The target is an aldehyde-activating protein from Erythrobacteraceae.

Target sequence: MSYRSTCHCGTISATVSGDLPAEAMTCNCSICRRKGTVLHFVSSDEAALDAPTDKLGDYTFNKDAIHHHFCMVCGCTPFATGTDPQGNEMVAVNLRCVPECDLDQLKLTTVDGASF

Starting nanobody, numbered sequentially along the chain: QVQLQESGGGLVQAGGSLRLSCAASGSTSGILIMGWYRQAPGKEREFVAGIFFFGGTNYADSVKGRFTISRDNDTVYLQMNSLKPEDTAVYYCAAGRKGGGFDEGSFQYWGQGTQVTVSS

In silico complex, binder last:
Amino acid sequence: MSYRSTCHCGTISATVSGDLPAEAMTCNCSICRRKGTVLHFVSSDEAALDAPTDKLGDYTFNKDAIHHHFCMVCGCTPFATGTDPQGNEMVAVNLRCVPECDLDQLKLTTVDGASF
Amino acid sequence: QVQLQESGGGLVQAGGSLRLSCAASGSTSGILIMGWYRQAPGKEREFVAGIFFFGGTNYADSVKGRFTISRDNDTVYLQMNSLKPEDTAVYYCAAGRKGGGFDEGSFQYWGQGTQVTVSS
């Protein structure tokens, strides 16, 4: 089983191994509150990214290890990438960009990220 | 294979404090969530606290302000202050490779549990 997180125009996407998630995280930090993302994290070996280099936006701020990706054609944010402190790579999948995901059935965990 | 070993449980008087520890060993890379559940005799197992790999936390309403979860590499801790007799339970450490939340099904690995008894 796999599912895809895609931007609206289809230019960038992530294919994720496994079943559709039943849970997701939201964060009240400054960037997440603006983007409205609904996140599910997987290790990078469970996600295959398909994004042409010249169409993949990459926003980082300060020395943040998180790459907030966006489609340079349509602006949608299907995924972000980053590393944990041990250097393990992970992908944050935005479930709003997974068409088969019923967002109303997700159990949401809100993280207090206002001080990040 | 991930193995979880809890420690720090025991008997304490109401109003007291305990600190639980849970050490993860084995194939611990890719653990995205860790947390604590508890089960009192005759009751269903219930969520206590959880922590994501990046440090974000969430707590059951019944323990907010009294309990603090923290993580140092592959060890998770639960600092329990202002303990009440209703906190008496077996406390289970849990770990998962899926990073969306702290429902019981999100955890693939469970410890054997450590008893916490709060006397009045």

Every structure and outcome here comes from a computer prediction, and none has been measured in an assay.

What happens when the binder's Phe53, in CDR2, is mutated to Tyr?

Prediction: The modelled interaction gets far weaker, and the starting design remains the parent sequence, on which the next step builds. Phe53 rests against the target's Phe41, Asp84 and Met90, whereas the Tyr variant cannot be placed reliably. The added hydroxyl may fit badly in this largely nonpolar patch.

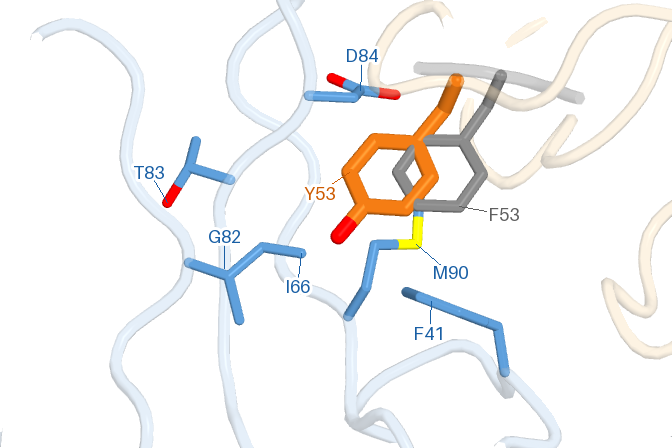
Phe53 to Tyr, with the old side chain gray, the new one orange and target residues blue, including Phe41, Asp84 and Met90. These views use one predicted model apiece and draw its polar contacts as dashes; the text goes by what most predictions agree on, which may be fewer bonds.

What about Asn58 to Asp in CDR2, together with Asp103 to Leu in CDR3?

Prediction: This is a predicted gain, and both mutations enter the parent sequence. Residue 58 touches target Thr109 either way. Asp103 makes a salt bridge with target Lys107 but also sits near the like charge of target Glu23. Leu gives up the bridge while keeping contact with both residues and the backbone hydrogen bond to Glu23. Binder Phe102 loses contact with Thr109. Relief of charge repulsion is a plausible explanation, though this step does not separate the two mutations.

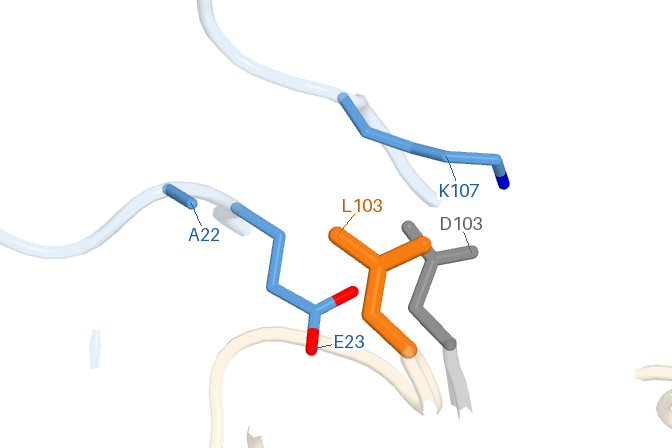
Asp103 to Leu, beside target Ala22, Glu23 and Lys107.

How does the design respond to Ser29 to Thr in CDR1, plus Leu103 to Val?

Prediction: It is a poorer predicted binder and is set aside. Residue 29 still only grazes target Asn88, and Val103 keeps the contacts with target Glu23 and Lys107, so the contacts do not explain the loss.

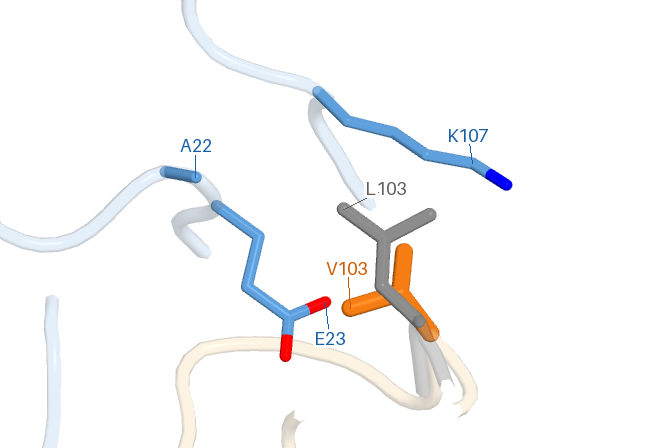
Leu103 to Val, beside target Ala22, Glu23 and Lys107.

What does Phe54 to Leu do in CDR2?

Prediction: It is predicted to impair binding greatly, so Phe stays. The ring reaches target Met25, Phe41, Val111 and Phe116, while Leu reaches only Phe116. Binder Phe52 also loses Val111, although binder Gly100 gains a backbone hydrogen bond with target Ala24. Being hydrophobic is apparently not enough to cover this broad surface.

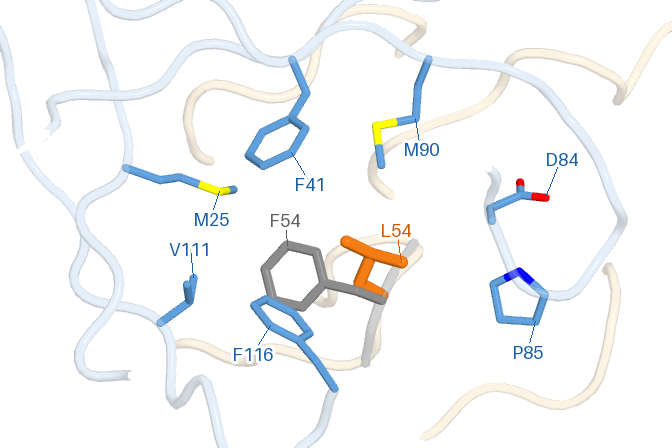
Phe54 to Leu, among target Met25, Phe41, Val111 and Phe116.

Suppose the mutation is Phe53 to Lys: what follows?

Prediction: The variant badly underperforms in silico and is dropped. Lys forms a salt bridge with target Asp84 but gives up the ring's contacts with target Phe41 and Met90. Elsewhere, binder Lys98 gains target His40 and binder Phe54 loses target Val111. A charge pair seems a poor exchange for buried nonpolar surface.

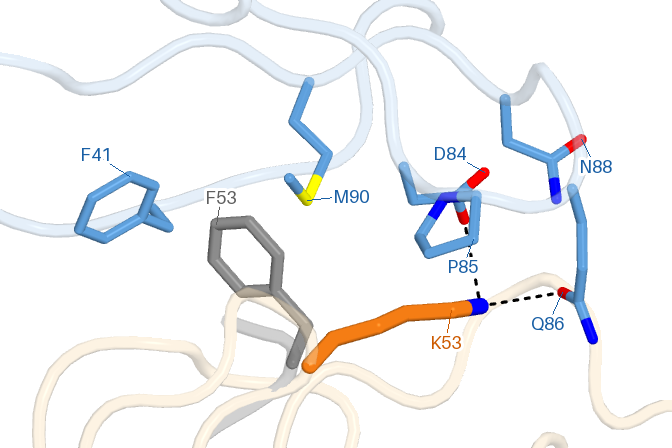
Phe53 to Lys, with target Phe41, Asp84 and Met90.

What comes of Gly30 to Pro in CDR1?

Prediction: The modelled interaction gets stronger, and Pro30 joins the parent sequence. Gly only brushes target Ser43 and Asn88, while Pro settles against both. Binder Asn73, in the framework, now packs against target Gln86, and binder Phe102 regains target Thr109. Proline may help by adding surface and restraining the loop.

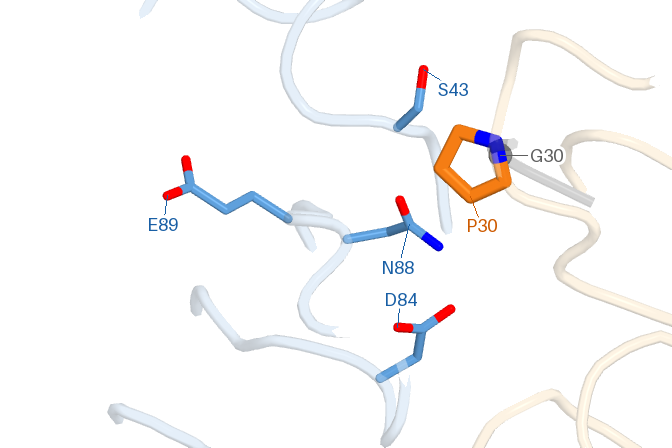
Gly30 to Pro, near target Ser43 and Asn88.

What if Asp58 to Glu is combined with Gly99 to Leu and Leu103 to His in CDR3?

Prediction: A large predicted loss leaves the parent sequence unchanged. In the parent, Asp58 touches target Thr109, Gly99 pairs backbones with target Phe41, and Leu103 lies against target Glu23 and Lys107. The variant has no dependable modelled position, so its contacts cannot be compared, and no one mutation can be blamed.

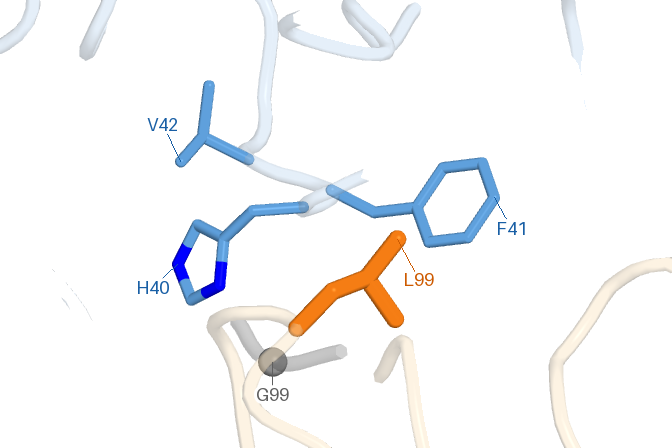
Gly99 to Leu, laid onto the earlier design's pose beside target His40, Phe41 and Val42.

How do Thr28 to Val and Pro30 to Gly in CDR1 fare with Gly96 to Ala in CDR3?

Prediction: Together they make a better predicted binder, and all three are carried forward. Neither residue 28 nor residue 96 touches the target consistently, before or after. Gly30 exchanges proline's packing for glancing contact with target Asp84 and Asn88, and the packing gained by binder Asn73 and Phe102 disappears. The contacts do not account for the gain, which might come from a change in loop shape or stability.

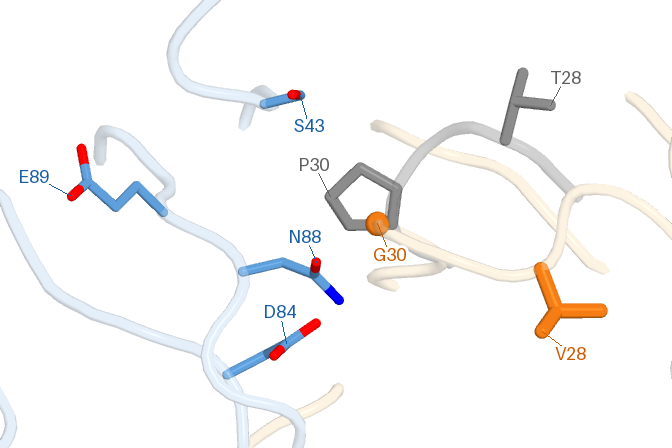
Pro30 to Gly and Thr28 to Val, with target Ser43, Asp84 and Asn88.

What is the effect of Leu32 to Asp in CDR1, along with Phe54 to Met?

Prediction: Modelled binding is far weaker, and neither is kept. Leu32 lies against target Phe41, Val42 and Met90, and Phe54 covers the adjoining hydrophobic surface. The variant finds no convincing placement. Burying a carboxylate and removing an aromatic ring could each be costly.

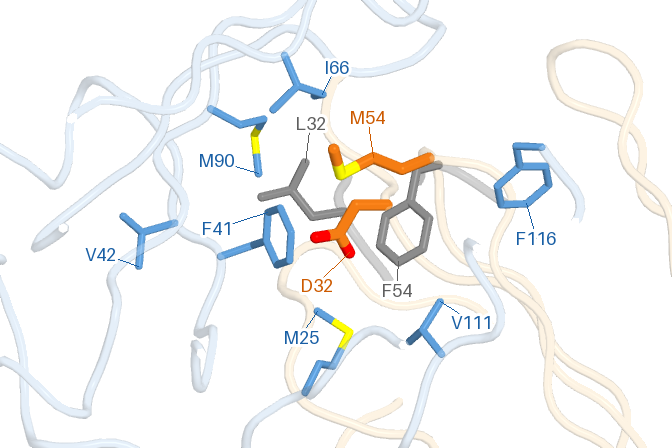
Phe54 to Met and Leu32 to Asp, with target Met25, Phe41, Val42 and Met90.

And Gly99 to Phe on its own?

Prediction: This step brings a large predicted loss, so Gly stays. The backbone hydrogen bond with target Phe41 survives, and the new ring touches that residue and target Met25. However, binder Phe52 loses target Met25 and Val111, binder Phe53 loses Phe41, and binder Phe54 picks up target Thr83, Asp84 and Met90. The added ring appears to compete for surface that CDR2 already occupies.

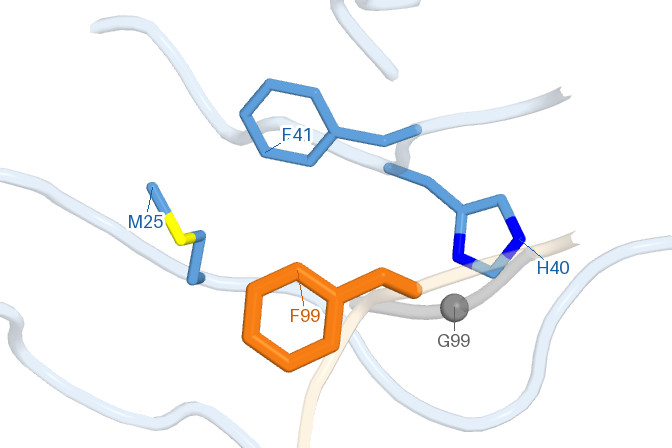
Gly99 to Phe, beside target Met25, His40 and Phe41.

Where do Ser29 to Glu, Gly56 to Lys in CDR2, and Leu103 to Met lead?

Prediction: They give a far poorer predicted binder and are discarded. Glu29 still just skims target Asn88, and Met103 keeps leucine's contacts. Lys56 presses on target Val111, where Gly makes only faint contact with it and target Phe116. Meanwhile, binder Phe52 loses target Phe41 and Val111, and binder Asp58 loses target Thr109. Lys may crowd its neighbours, but its effect is not isolated.

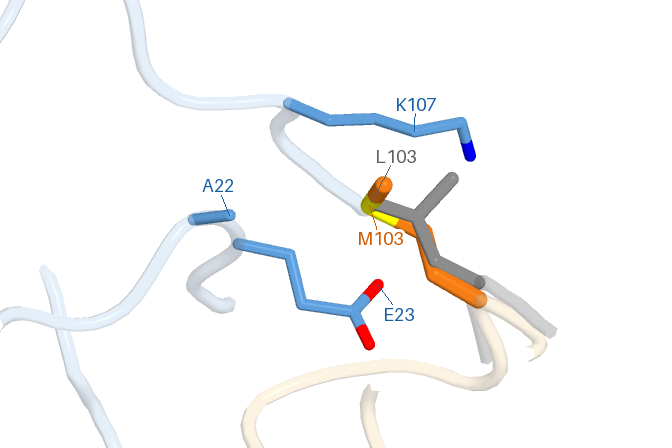
Leu103 to Met, beside target Ala22, Glu23 and Lys107.

What happens with Phe54 to His and Leu103 to Ala?

Prediction: The pair is predicted to impair binding severely, and the parent sequence stands. Of the target residues that Phe54 reaches, His retains only Phe116. Ala103 holds on to target Glu23 but no longer reaches target Lys107. Binder Gly100 also loses a hydrogen bond to target His40, while binder Phe102 gains target Thr109. Both mutations remove nonpolar surface, and either may contribute.

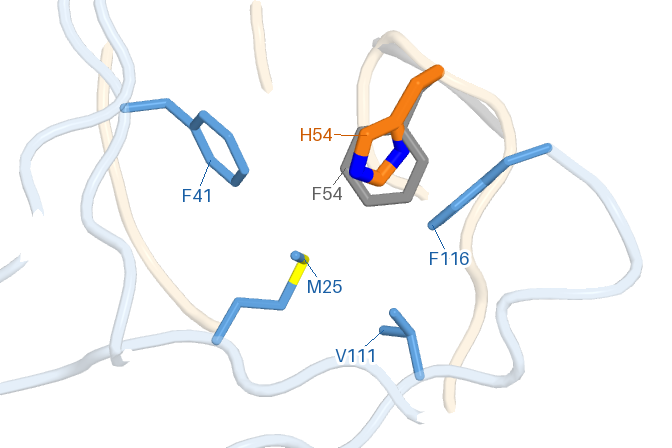
Phe54 to His, among target Met25, Phe41, Val111 and Phe116.

How does Phe52 to Ile, in CDR2, compare with the parent sequence?

Prediction: It underperforms in silico by a wide margin and is not kept. Phe52 spans target Met25, Phe41 and Val111, whereas Ile touches only Met25. Again, binder Gly100 loses its bond to target His40 and binder Phe102 gains target Thr109. A short, branched side chain probably cannot match the reach of the flat ring.

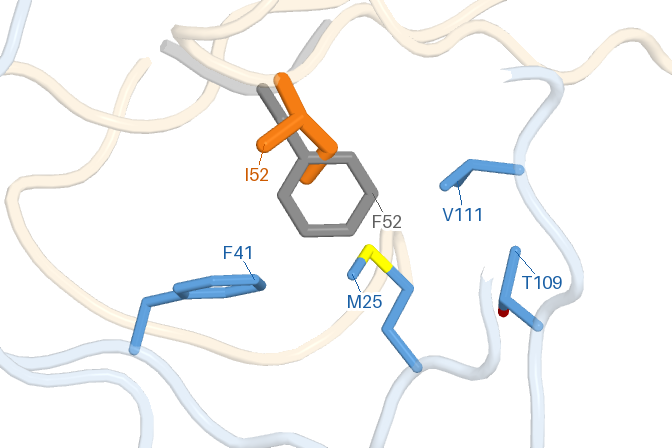
Phe52 to Ile, with target Met25, Phe41, Thr109 and Val111.

What does Gly99 to Ser bring?

Prediction: The modelled interaction gets much weaker, and Gly is retained. Ser keeps the backbone bond with target Phe41. Binder Phe53 loses target Asp84, and binder Lys98 gains a hydrogen bond to the backbone of target Ser17. These modest shifts hardly explain so large a loss. Taken with the Phe result, it suggests that position 99 needs glycine's small size or backbone freedom.

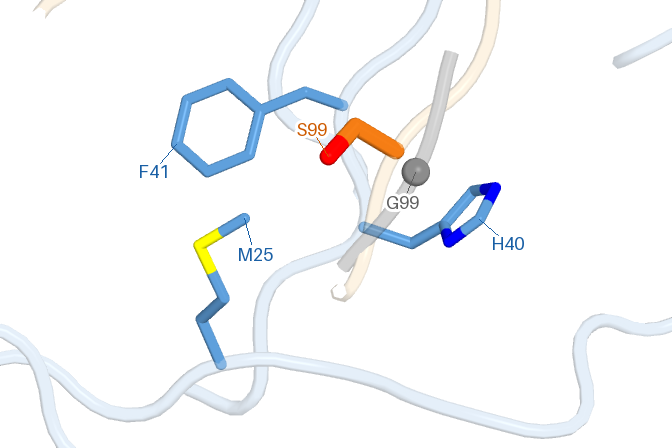
Gly99 to Ser, beside target Met25, His40 and Phe41.

What about Arg97 to Lys, Lys98 to Ser and Phe107 to Met, all in CDR3?

Prediction: Computed binding is about the same, and the parent sequence is kept. Residue 97 stays at the fringe near target Ser43, and residue 107 has no consistent target contact either way. Ser98 still touches target Val42 but loses lysine's salt bridge with target Glu46. Binder Ser29 gains a hydrogen bond to target Asn88, binder Phe102 gains target Thr109, and binder Gly100 loses its bond to target His40. The salt bridge may matter little, or the new contacts may offset its loss.

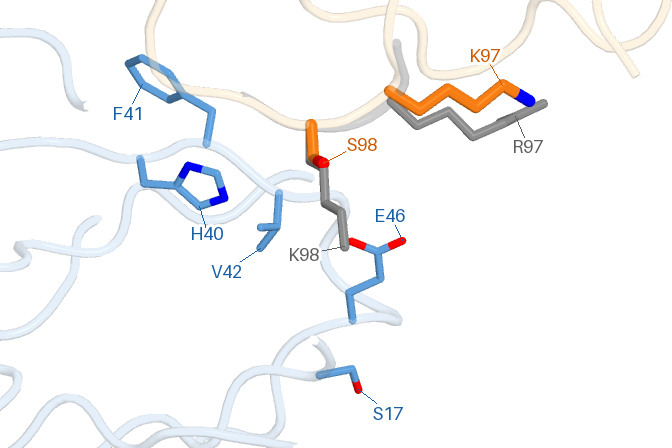
Lys98 to Ser and Arg97 to Lys, with target His40, Val42 and Glu46.

What results from Gly100 to Pro in CDR3?

Prediction: The predicted loss is large, and Gly remains. Gly100 hydrogen-bonds through its backbone to target His40 and to the backbone of target Met25. Pro makes neither bond and instead leans on target Ala24 and Met25. Other contacts shift too: binder Phe52 loses target Met25 and Val111, and target Met90 touches binder Phe54 in place of Leu32. Proline's rigid ring and missing amide hydrogen probably spoil the backbone pairing.

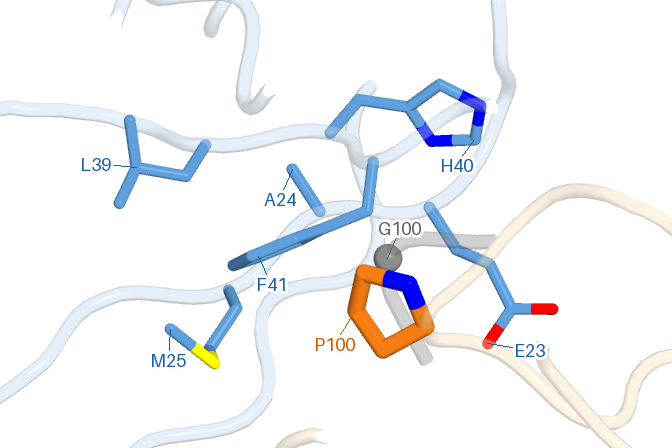
Gly100 to Pro, with target Ala24, Met25 and His40.

The best design overall carries Thr28 to Val, Asn58 to Asp, Gly96 to Ala and Asp103 to Leu. It is a far better predicted binder than the start, and its interface is modelled with confidence.

Final sequence: QVQLQESGGGLVQAGGSLRLSCAASGSVSGILIMGWYRQAPGKEREFVAGIFFFGGTDYADSVKGRFTISRDNDTVYLQMNSLKPEDTAVYYCAAARKGGGFLEGSFQYWGQGTQVTVSS

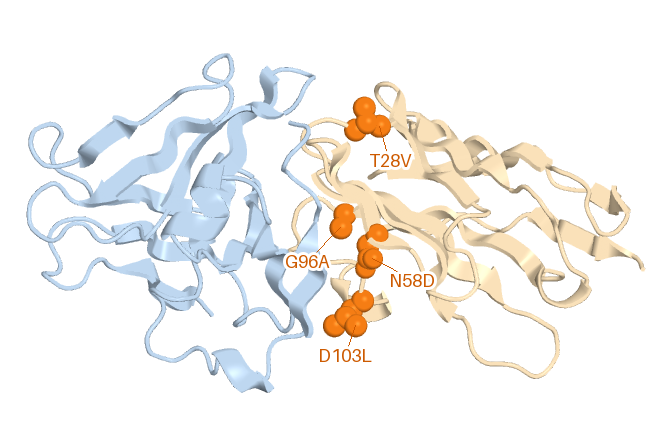
The whole final complex, with the target pale blue, the binder pale orange and the side chains that differ from the start as orange spheres.

What, then, does this target want from a binder? The predictions favor phenylalanines at binder positions 52, 53 and 54, which together with Leu32 cover the target's hydrophobic surface of Met25, Phe41, Val42, Met90, Val111 and Phe116. Every variant that replaces one of these rings fares far worse, even when the replacement is as similar as Tyr or offers a salt bridge.

In CDR3, they favor glycines at 99 and 100, whose backbones pair with those of target Phe41 and Met25. Even Ser at 99 is disfavored, as is Pro at 100. Target Glu23 takes hydrogen bonds from binder Ser106 and the backbones of Phe102 and Leu103. The best predicted designs place Leu at 103 instead of a negative charge, although that position is never changed alone.

Asp58, Val28 and Ala96 likewise have support only as parts of combinations, while binder positions 97, 98 and 107 tolerate the one set of changes tried. Overall, the predictions favor preserving the aromatic cluster and the glycine backbone pairing, and avoiding added bulk or charge that disturbs them.